The target is a bacterial polymerase nucleotidyl transferase domain-containing protein.

Target sequence: MPVGKKQVNQYLKAYINRLTTDLSPCKVILYGSLAKDTYRLGESDIDLLVVSKKFEAMDEDERFDYLYKKTTGFPLDWHVYGLTPKEAANISPLNTLSEALRTGKILVE

Starting nanobody, numbered sequentially along its chain: QVQLQESGGGSVQPGGSLTLSCAASGYDLSTFTNGWFRQAPGKENEGVAAINGGTGSTTYADSVKGRFTISRDNAKDTVYLRMNSLKPEDTAIYYCASFEFNVDDLKLTIYWGQGTQVTVSS

Backbone model:
């Protein structure tokens, strides 16, 4: 069965609930096509940026493993990045993740 | 109150040089990341160069690498963009910006200047 827009939103909310259980206090930002209302089912990514001090205890590989393991049961094309607050403060404004911080849709703060 | 004022724009022939200045007030340059953005007619705003306030680390768009240099003078509260080997494609309004990310409440605040015009034509 193809995934509909309503189910995308249900999966997104469920994923975010899993993250906030472990990572609060945190900020979760939606960017890319879904945030711009140009999302296309089956073709577009779900782009999220998660900012949490809890990532200080994880290296890049550990963050990747954690964030993608938490997508289990939600079959979307997830593209999720995790930053610490200090990394978010120091990221170049030319980086796509800085644009996400500037213009993304805040789902958790 | 953070304020940014650009200066140094103008008209120049291809291959020429120009230096933009961004005078900052209301904050310490070593605290925030500062950047230059530009917008050409009919195009989206694009990042040109940035300098981290704490580390002094710099980044550049591929289209300007080797030609543009961002720098700062903390004593004068000023960020500079030295532009060499200018091309007609560099014609745009250039904006200085300052990025405050609060690590405690995770809020981002962006301060923009009013912009300064750079025109490269023969």
């Amino acid at each position: 069965m193809p995934v509909g827009k309503k189910q995308v939103n249900q999966y997104l909310k469920a994923y975010i609930n899993r993250l906030t259980t472990d990572l609060s206090p945190c900020k979760v930002i939606l960017y890319g096509s879904l945030a711009k209302d140009t999302y296309r089912l089956g073709e577009s990514d779900i782009d999220l940026l998660v900012v949490s001090k809890k990532f200080e205890a994880m290296d890049e590989d550990e963050r990747f493993d954690y964030l993608y393991k938490k997508t289990t049961g939600f079959p979307l094309d997830w593209h999720v990045y995790g930053l610490t607050p200090k990394e978010a403060a120091n990221i170049s404004p030319l980086n796509t993740l800085s644009e996400a911080l500037r213009t993304g849709k805040i789902l958790v703060e | 109150q953070v304020q940014l004022q650009e200066s140094g724009g103008g008209s120049v022939q291809p291959g020429g040089s120009l230096t933009l200045s961004c005078a900052a007030s209301g904050y310490d340059l070593s605290t925030f990341t500062n950047g230059w953005f530009r917008q050409a007619p009919g195009k989206e705003n694009e990042g040109v160069a940035a300098i981290n306030g704490g580390t002094g680390s710099t980044t550049y768009a591929d289209s300007v690498k080797g030609r543009f240099t961002i720098s700062r003078d903390n004593a004068k509260d000023t960020v500079y963009l030295r532009m060499n080997s200018l091309k007609p494609e560099d014609t745009a309004i250039y904006y200085c910006a300052s990025f405050e990310f609060n690590v405690d409440d995770l809020k981002l605040t962006i301060y923009w200047g009013q912009g300064t015009q750079v025109t490269v034509s023969s």

Every structure and effect described here comes from a computer's prediction of the interface, and none has been measured.

## Round 1: CDR1 and CDR3

True or false: F32->Y + T33->Y + K107->E + I110->E would boost the binder's predicted affinity? True, it goes up, and all four edits are kept.

The binder's T33 met only target P93, while tyrosine lies along the loop from N90 to P93. E107 forms a salt bridge with target K27, which the old lysine only grazed, although it also sits near the target's negative E109. Binder position 110 stays against target R102, and 32 makes no lasting contact. Broader coverage or charge pairing could explain the gain, but neither is isolated here.

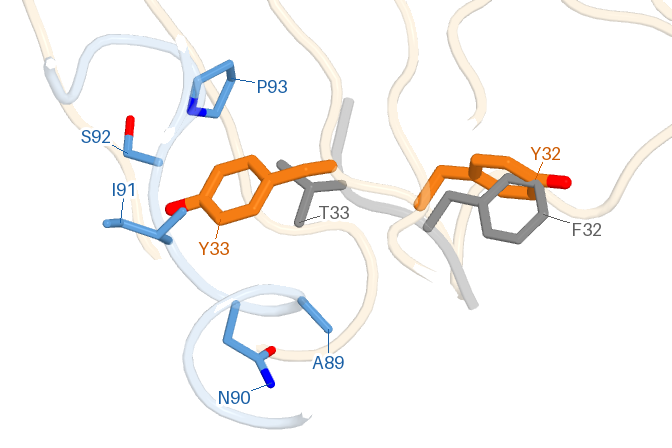
T33->Y and F32->Y, with old side chains in gray, new ones in orange and target residues A89 to P93 in blue. Each close-up shows one of several predicted models, with close polar atoms joined by dashes; the description keeps to bonds found in a majority of the models.

## Round 2: Positions 103 and 105

True or false: the V103->E + D105->T variant would outperform the best design so far? True, it is predicted to bind better, and both edits carry forward.

In CDR3, glutamate keeps valine's contacts with target P85 and K86 and also reaches A89 on the same helix. A negative charge plausibly suits the neighborhood of K86. Binder position 105 has no steady contact either way, but may still share the credit.

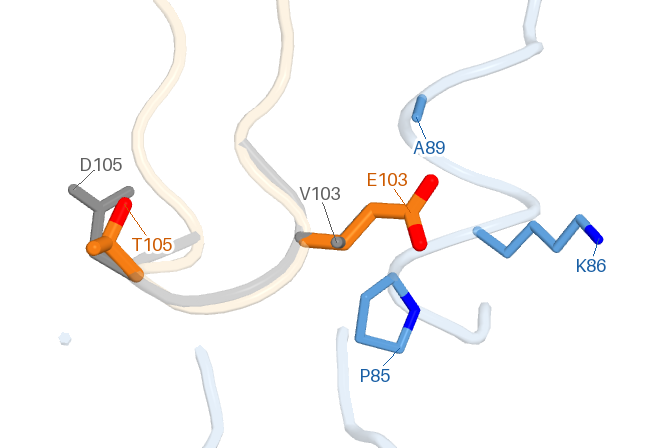
V103->E and D105->T with target P85, K86 and A89.

## Round 3: A charge reversal

Does the nanobody bind better in the model with E100->K? Yes, better, and the lysine joins the best design so far.

Neither side chain at this CDR3 position steadily touches the target, so the contacts don't explain the gain.

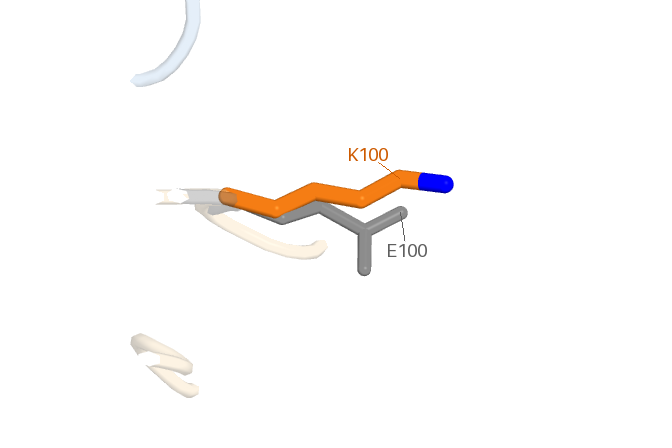
E100->K, with no target residue close enough to draw.

## Round 4: Positions 33, 99, 103 and 110

How does Y33->S + F99->L + E103->V + E110->L compare with the best design so far? It is predicted to underperform by a wide margin and is dropped.

The replaced residues covered the target's N90 to P93 loop, the helix around K86, and R102. The variant cannot be placed reliably on the target, so there are no new contacts to inspect. Shedding two aromatic rings and two negative charges together may remove too much.

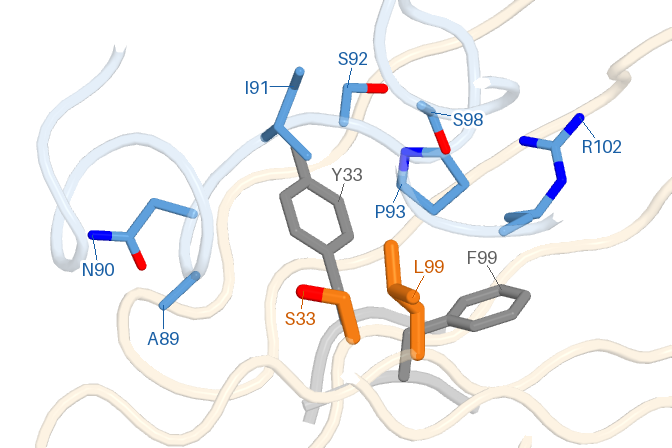
Y33->S and F99->L with target A89 to P93, S98 and R102.

## Round 5: Edits in all three CDRs

True or false: Y33->F + T59->A + E103->L + L108->M would raise predicted affinity? False; it falls sharply, and none of the edits is kept.

Phenylalanine preserves tyrosine's loop contacts, but the binder's A59 loses the hydrogen bond to target S92. Its L103 trades target P85, K86 and A89 for A88, and its M108 keeps target R102 but loses L101. The whole binder shifts, and a new salt bridge from its D104 to target K27 apparently cannot compensate.

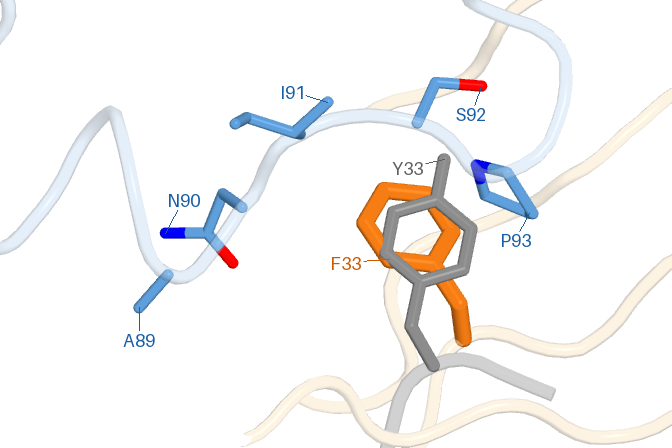
Y33->F with target A89 to P93.

## Round 6: Positions 103 and 108

Would the E103->D + L108->I variant beat the best design so far? No, it is predicted to bind worse and is set aside.

Aspartate keeps the charge but is one carbon shorter, reaching target P85 and K86 without A89. Isoleucine still meets target L101 and R102, while the binder's framework F37 loses R102. Shorter reach or altered branching could be responsible.

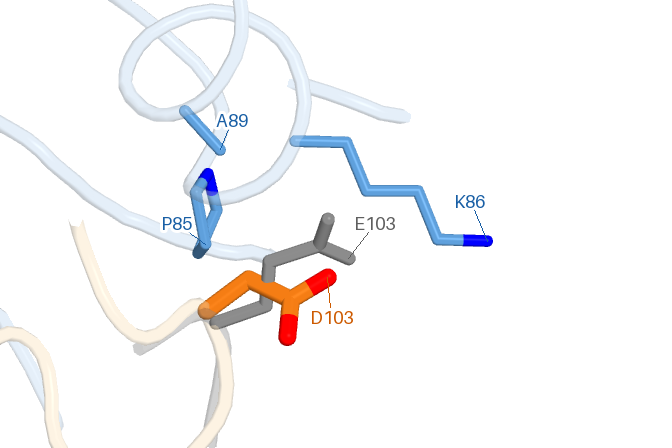
E103->D with target P85, K86 and A89.

## Round 7: Positions 33, 50, 101 and 106

Is predicted binding better with Y33->L + A50->K + F101->L + L106->V? No, far worse, and the edits are discarded.

The binder's F101 had filled a hydrophobic patch of target V51, P85, A88, A89 and L101, with its L106 against target C26, K27 and P85. No dependable complex emerges for the variant. Smaller side chains may leave gaps, and a long, charged lysine may not fit where binder A50 met target P93.

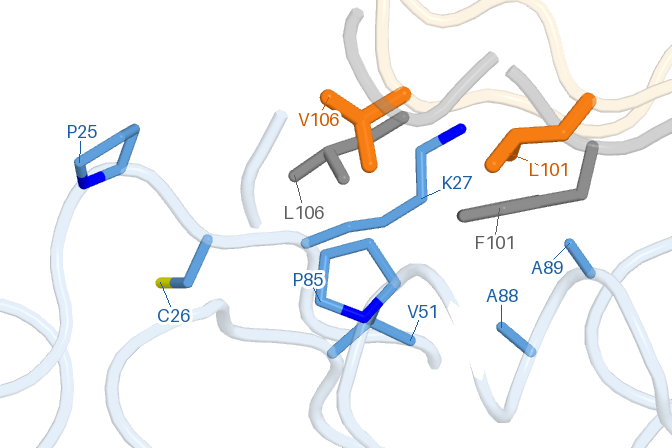
L106->V and F101->L laid onto the earlier design's pose, with target P25 to K27, V51, P85, A88 and A89.

## Round 8: Neighbors in CDR1

What does D28->S + L29->I do to predicted binding? The variant probably matches the best design so far, which stays in place.

Neither position engages the target steadily before or after, consistent with the level result.

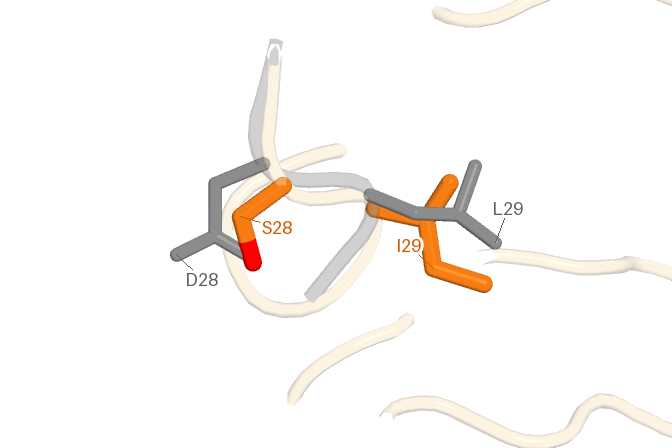
D28->S and L29->I, with no target residue near enough to show.

## Round 9: Along CDR3

True or false: F101->R + L106->G + L108->K + E110->I would boost computed affinity? False; it drops steeply, and the edits are left behind.

The model finds no convincing way to seat this variant. Binder F101 and L108 both lay against target L101, and L108 also met target R102. Positive charges probably suit neither a greasy surface nor a nearby arginine, and glycine removes the side chain that rested on target C26, K27 and P85. No single edit can be blamed.

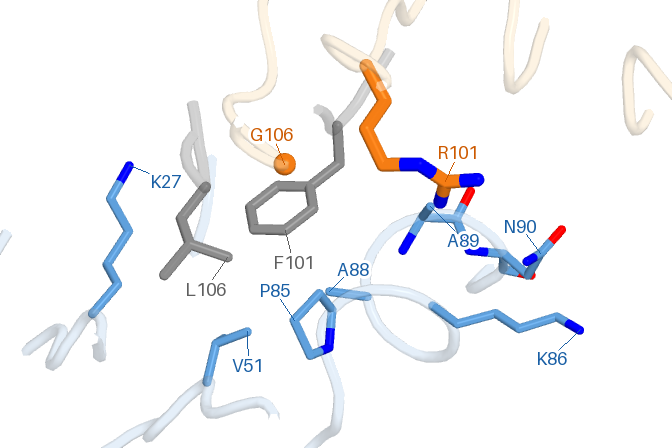
F101->R and L106->G laid onto the earlier design's pose, with target residues including K27, V51, P85 and A89.

## Round 10: Positions 29, 99, 100 and 102

True or false: L29->I + F99->L + K100->Y + N102->D would outperform the best design so far? False, the two are predicted to tie, so nothing changes.

Of these binder positions, only 99 steadily touches the target, and leucine keeps phenylalanine's contacts with target P93 and R102. An aromatic ring seems optional there, though the edits could be offsetting one another.

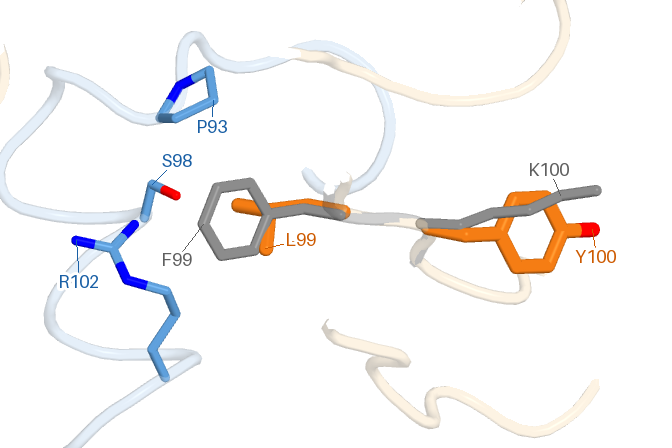
F99->L and K100->Y with target P93, S98 and R102.

## Round 11: Threonine at 33

Does the modelled binder do better with Y33->T? No, about the same, and tyrosine stays.

Restoring the starting threonine gives up target N90, I91 and S92 and retains only P93. Tyrosine's extra contacts therefore seem to add little in this design, a reason not to credit it alone for round 1.

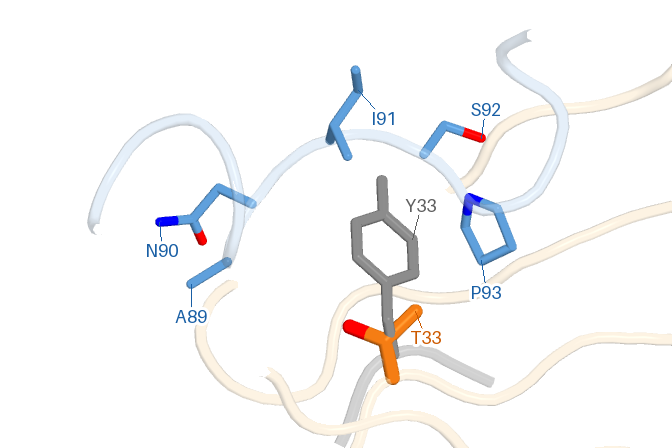
Y33->T with target A89 to P93.

## Round 12: Serine and tryptophan

How does Y33->S + E103->W fare against the best design so far? It is expected to bind far worse and is not kept.

The variant's position on the target is too uncertain to read contacts from. Tryptophan puts a bulky, neutral ring where glutamate met target P85, K86 and A89, while serine offers little surface for target P93. Serine at 33 also featured in round 4's loss, but neither round isolates it.

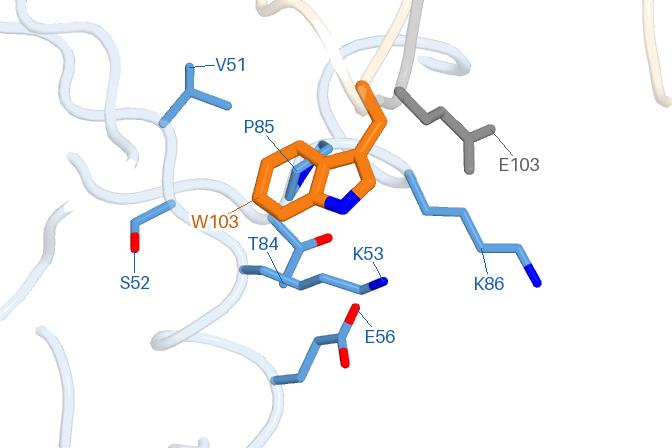
E103->W laid onto the earlier design's pose, with target V51 to K53, E56 and T84 to K86.

## Round 13: Positions 33, 52, 99 and 108

Would Y33->D + N52->L + F99->L + L108->G lift predicted affinity? No, it falls a long way, and the variant is dropped.

Glycine at binder position 108 loses target L101 and R102, and the binder's F101 slips off target V51 and P85. Binder D33 retains only target P93, L52 merely brushes that loop, and L99 keeps the old contacts. Since leucine at 99 was tolerated earlier, lost hydrophobic contact around 108 is a plausible cause, as is the new charge at 33.

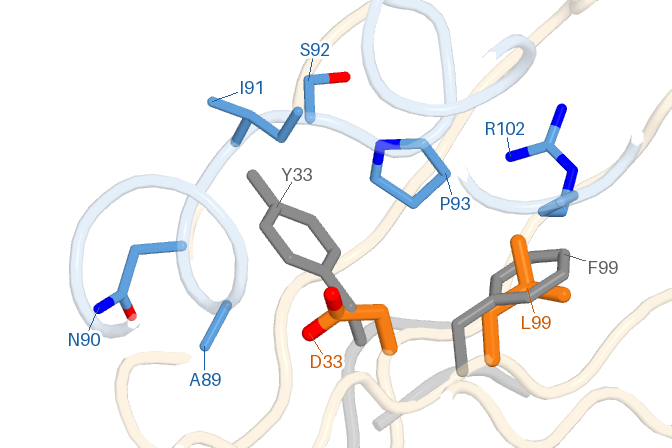
Y33->D and F99->L with target A89 to P93 and R102.

## Round 14: Glycine at 99

True or false: the F99->G variant would outperform the best design so far? False, it is predicted to underperform, so phenylalanine remains.

Without a side chain, this position loses target P93 and R102. The binder's Y33 leaves target N90 to S92 and hydrogen-bonds to R102, which also gains a salt bridge from binder E110. Binder N52 bonds to the backbone of target N90. These polar gains apparently don't make up for the gap, or for glycine's added flexibility.

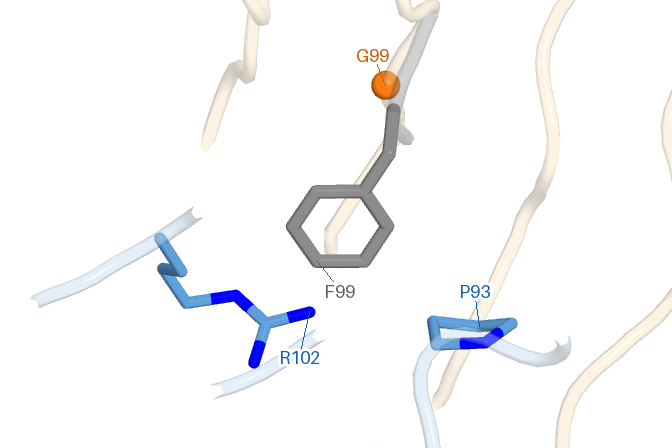
F99->G with target P93 and R102.

## Round 15: Positions 33 and 101

Is the binder expected to hold on better with Y33->V + F101->L? No, worse, and neither edit carries forward.

Valine touches only target P93, just as the similarly shaped threonine did without penalty. Suspicion therefore falls on the new leucine, which keeps target A88 and A89 but loses V51, P85 and L101. It is probably too small to span the patch.

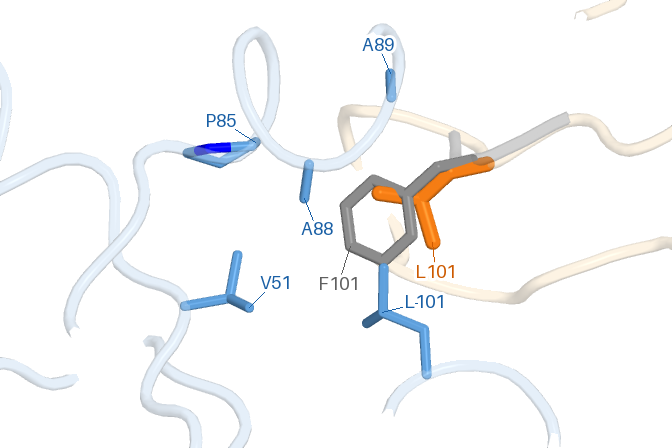
F101->L with target V51, P85, A88, A89 and L101.

## Round 16: Positions 50 and 101

How does A50->D + F101->M affect modelled binding? It falls far below the best design so far, and the pair is rejected.

In CDR2, alanine simply rested on target P93. Aspartate adds hydrogen bonds to target S92 and the L94 backbone, but the binder's F37 loses target P93 and R102. Methionine covers only A89 and L101 of the target's hydrophobic patch. The lost packing, perhaps with the cost of burying a charge, seems to outweigh the new bonds.

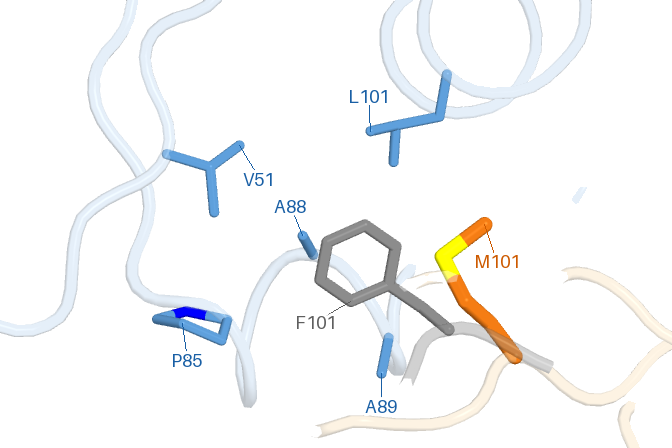
F101->M with target V51, P85, A88, A89 and L101.

## Round 17: Leucine at 59

True or false: T59->L would boost predicted affinity? False; it goes down, and threonine is retained.

This CDR2 threonine sits against target S92 and hydrogen-bonds to it. Leucine has no hydroxyl and only skims target S92 and L94. Alanine lost the same bond in round 5, which fits the idea that S92 favors a polar partner.

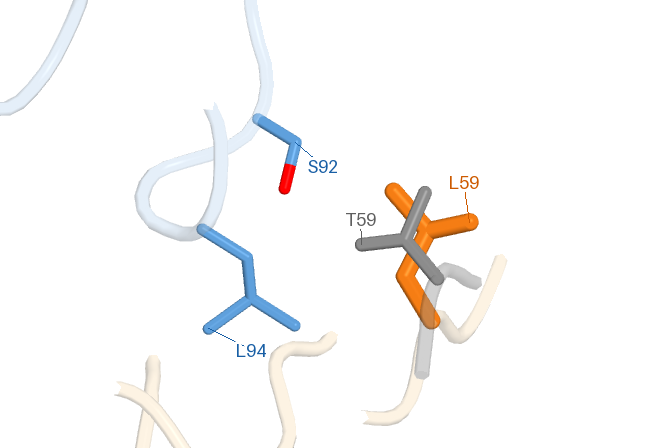
T59->L with target S92 and L94.

## Round 18: Threonine at 50

Would the A50->T variant outdo the best design so far? No, its computed binding is weaker, and alanine stays.

Threonine keeps target P93 and adds L94, and binder Y33 gains a hydrogen bond to the target's N90 backbone. But binder T59 loses its bond to target S92. The extra bulk may nudge CDR2 out of register, consistent with the losses in variants carrying lysine or aspartate here.

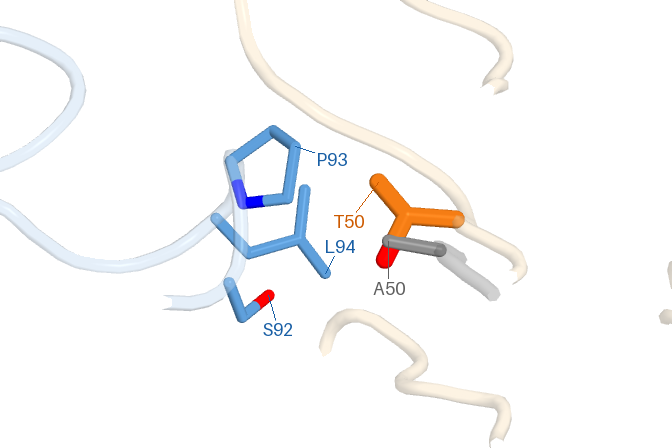
A50->T with target S92, P93 and L94.

## Round 19: Glutamine at 99

Does predicted binding improve with F99->Q? No, it is about the same, and the edit is not adopted.

Glutamine still rests on target P93 and replaces the ring's contact with target R102 with hydrogen bonds to R102 and S98. Taken with leucine and glycine, this suggests that filling the space matters more than the exact chemistry.

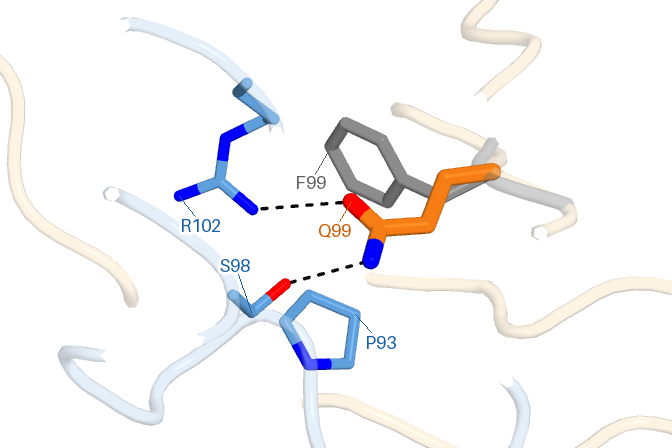
F99->Q with target P93, S98 and R102.

## What this target wants

The best design overall is the one from round 3, carrying F32->Y + T33->Y + E100->K + V103->E + D105->T + K107->E + I110->E. It is predicted to bind far better than the start, with a confidently modelled interface.

Final sequence: QVQLQESGGGSVQPGGSLTLSCAASGYDLSTYYNGWFRQAPGKENEGVAAINGGTGSTTYADSVKGRFTISRDNAKDTVYLRMNSLKPEDTAIYYCASFKFNEDTLELTEYWGQGTQVTVSS

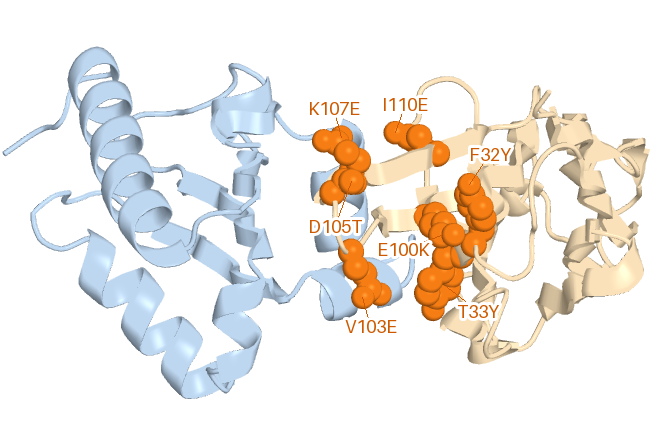
The whole final complex, with the target in pale blue, the binder in pale orange and side chains that differ from the start as orange spheres.

The predictions favor a CDR3 that covers the target's hydrophobic surface. That means phenylalanine at binder position 101 across target V51, P85, A88, A89 and L101, leucine at 106 by target C26 and K27, and leucine at 108 against target L101 and R102. Glutamates accompany them at binder positions 103, 107 and 110, near target K86, K27 and R102 respectively. All of these preferences are inferred from combined edits.

Single edits give clearer guidance around the target's S92 and P93. There the predictions favor a small alanine at binder position 50, a hydrogen-bonding threonine at 59, and a side chain at 99 long enough to reach target P93 and R102, whether phenylalanine, glutamine or probably leucine. Tyrosine and threonine serve about equally at binder position 33.

The predictions argue against enlarging the binder's A50, removing the hydroxyl at 59 or putting glycine at 99, and more tentatively against serine at 33 or shrinking or charging the hydrophobic residues at 101, 106 and 108. New polar contacts alone are a poor guide, since several variants gain them and are still predicted to bind worse.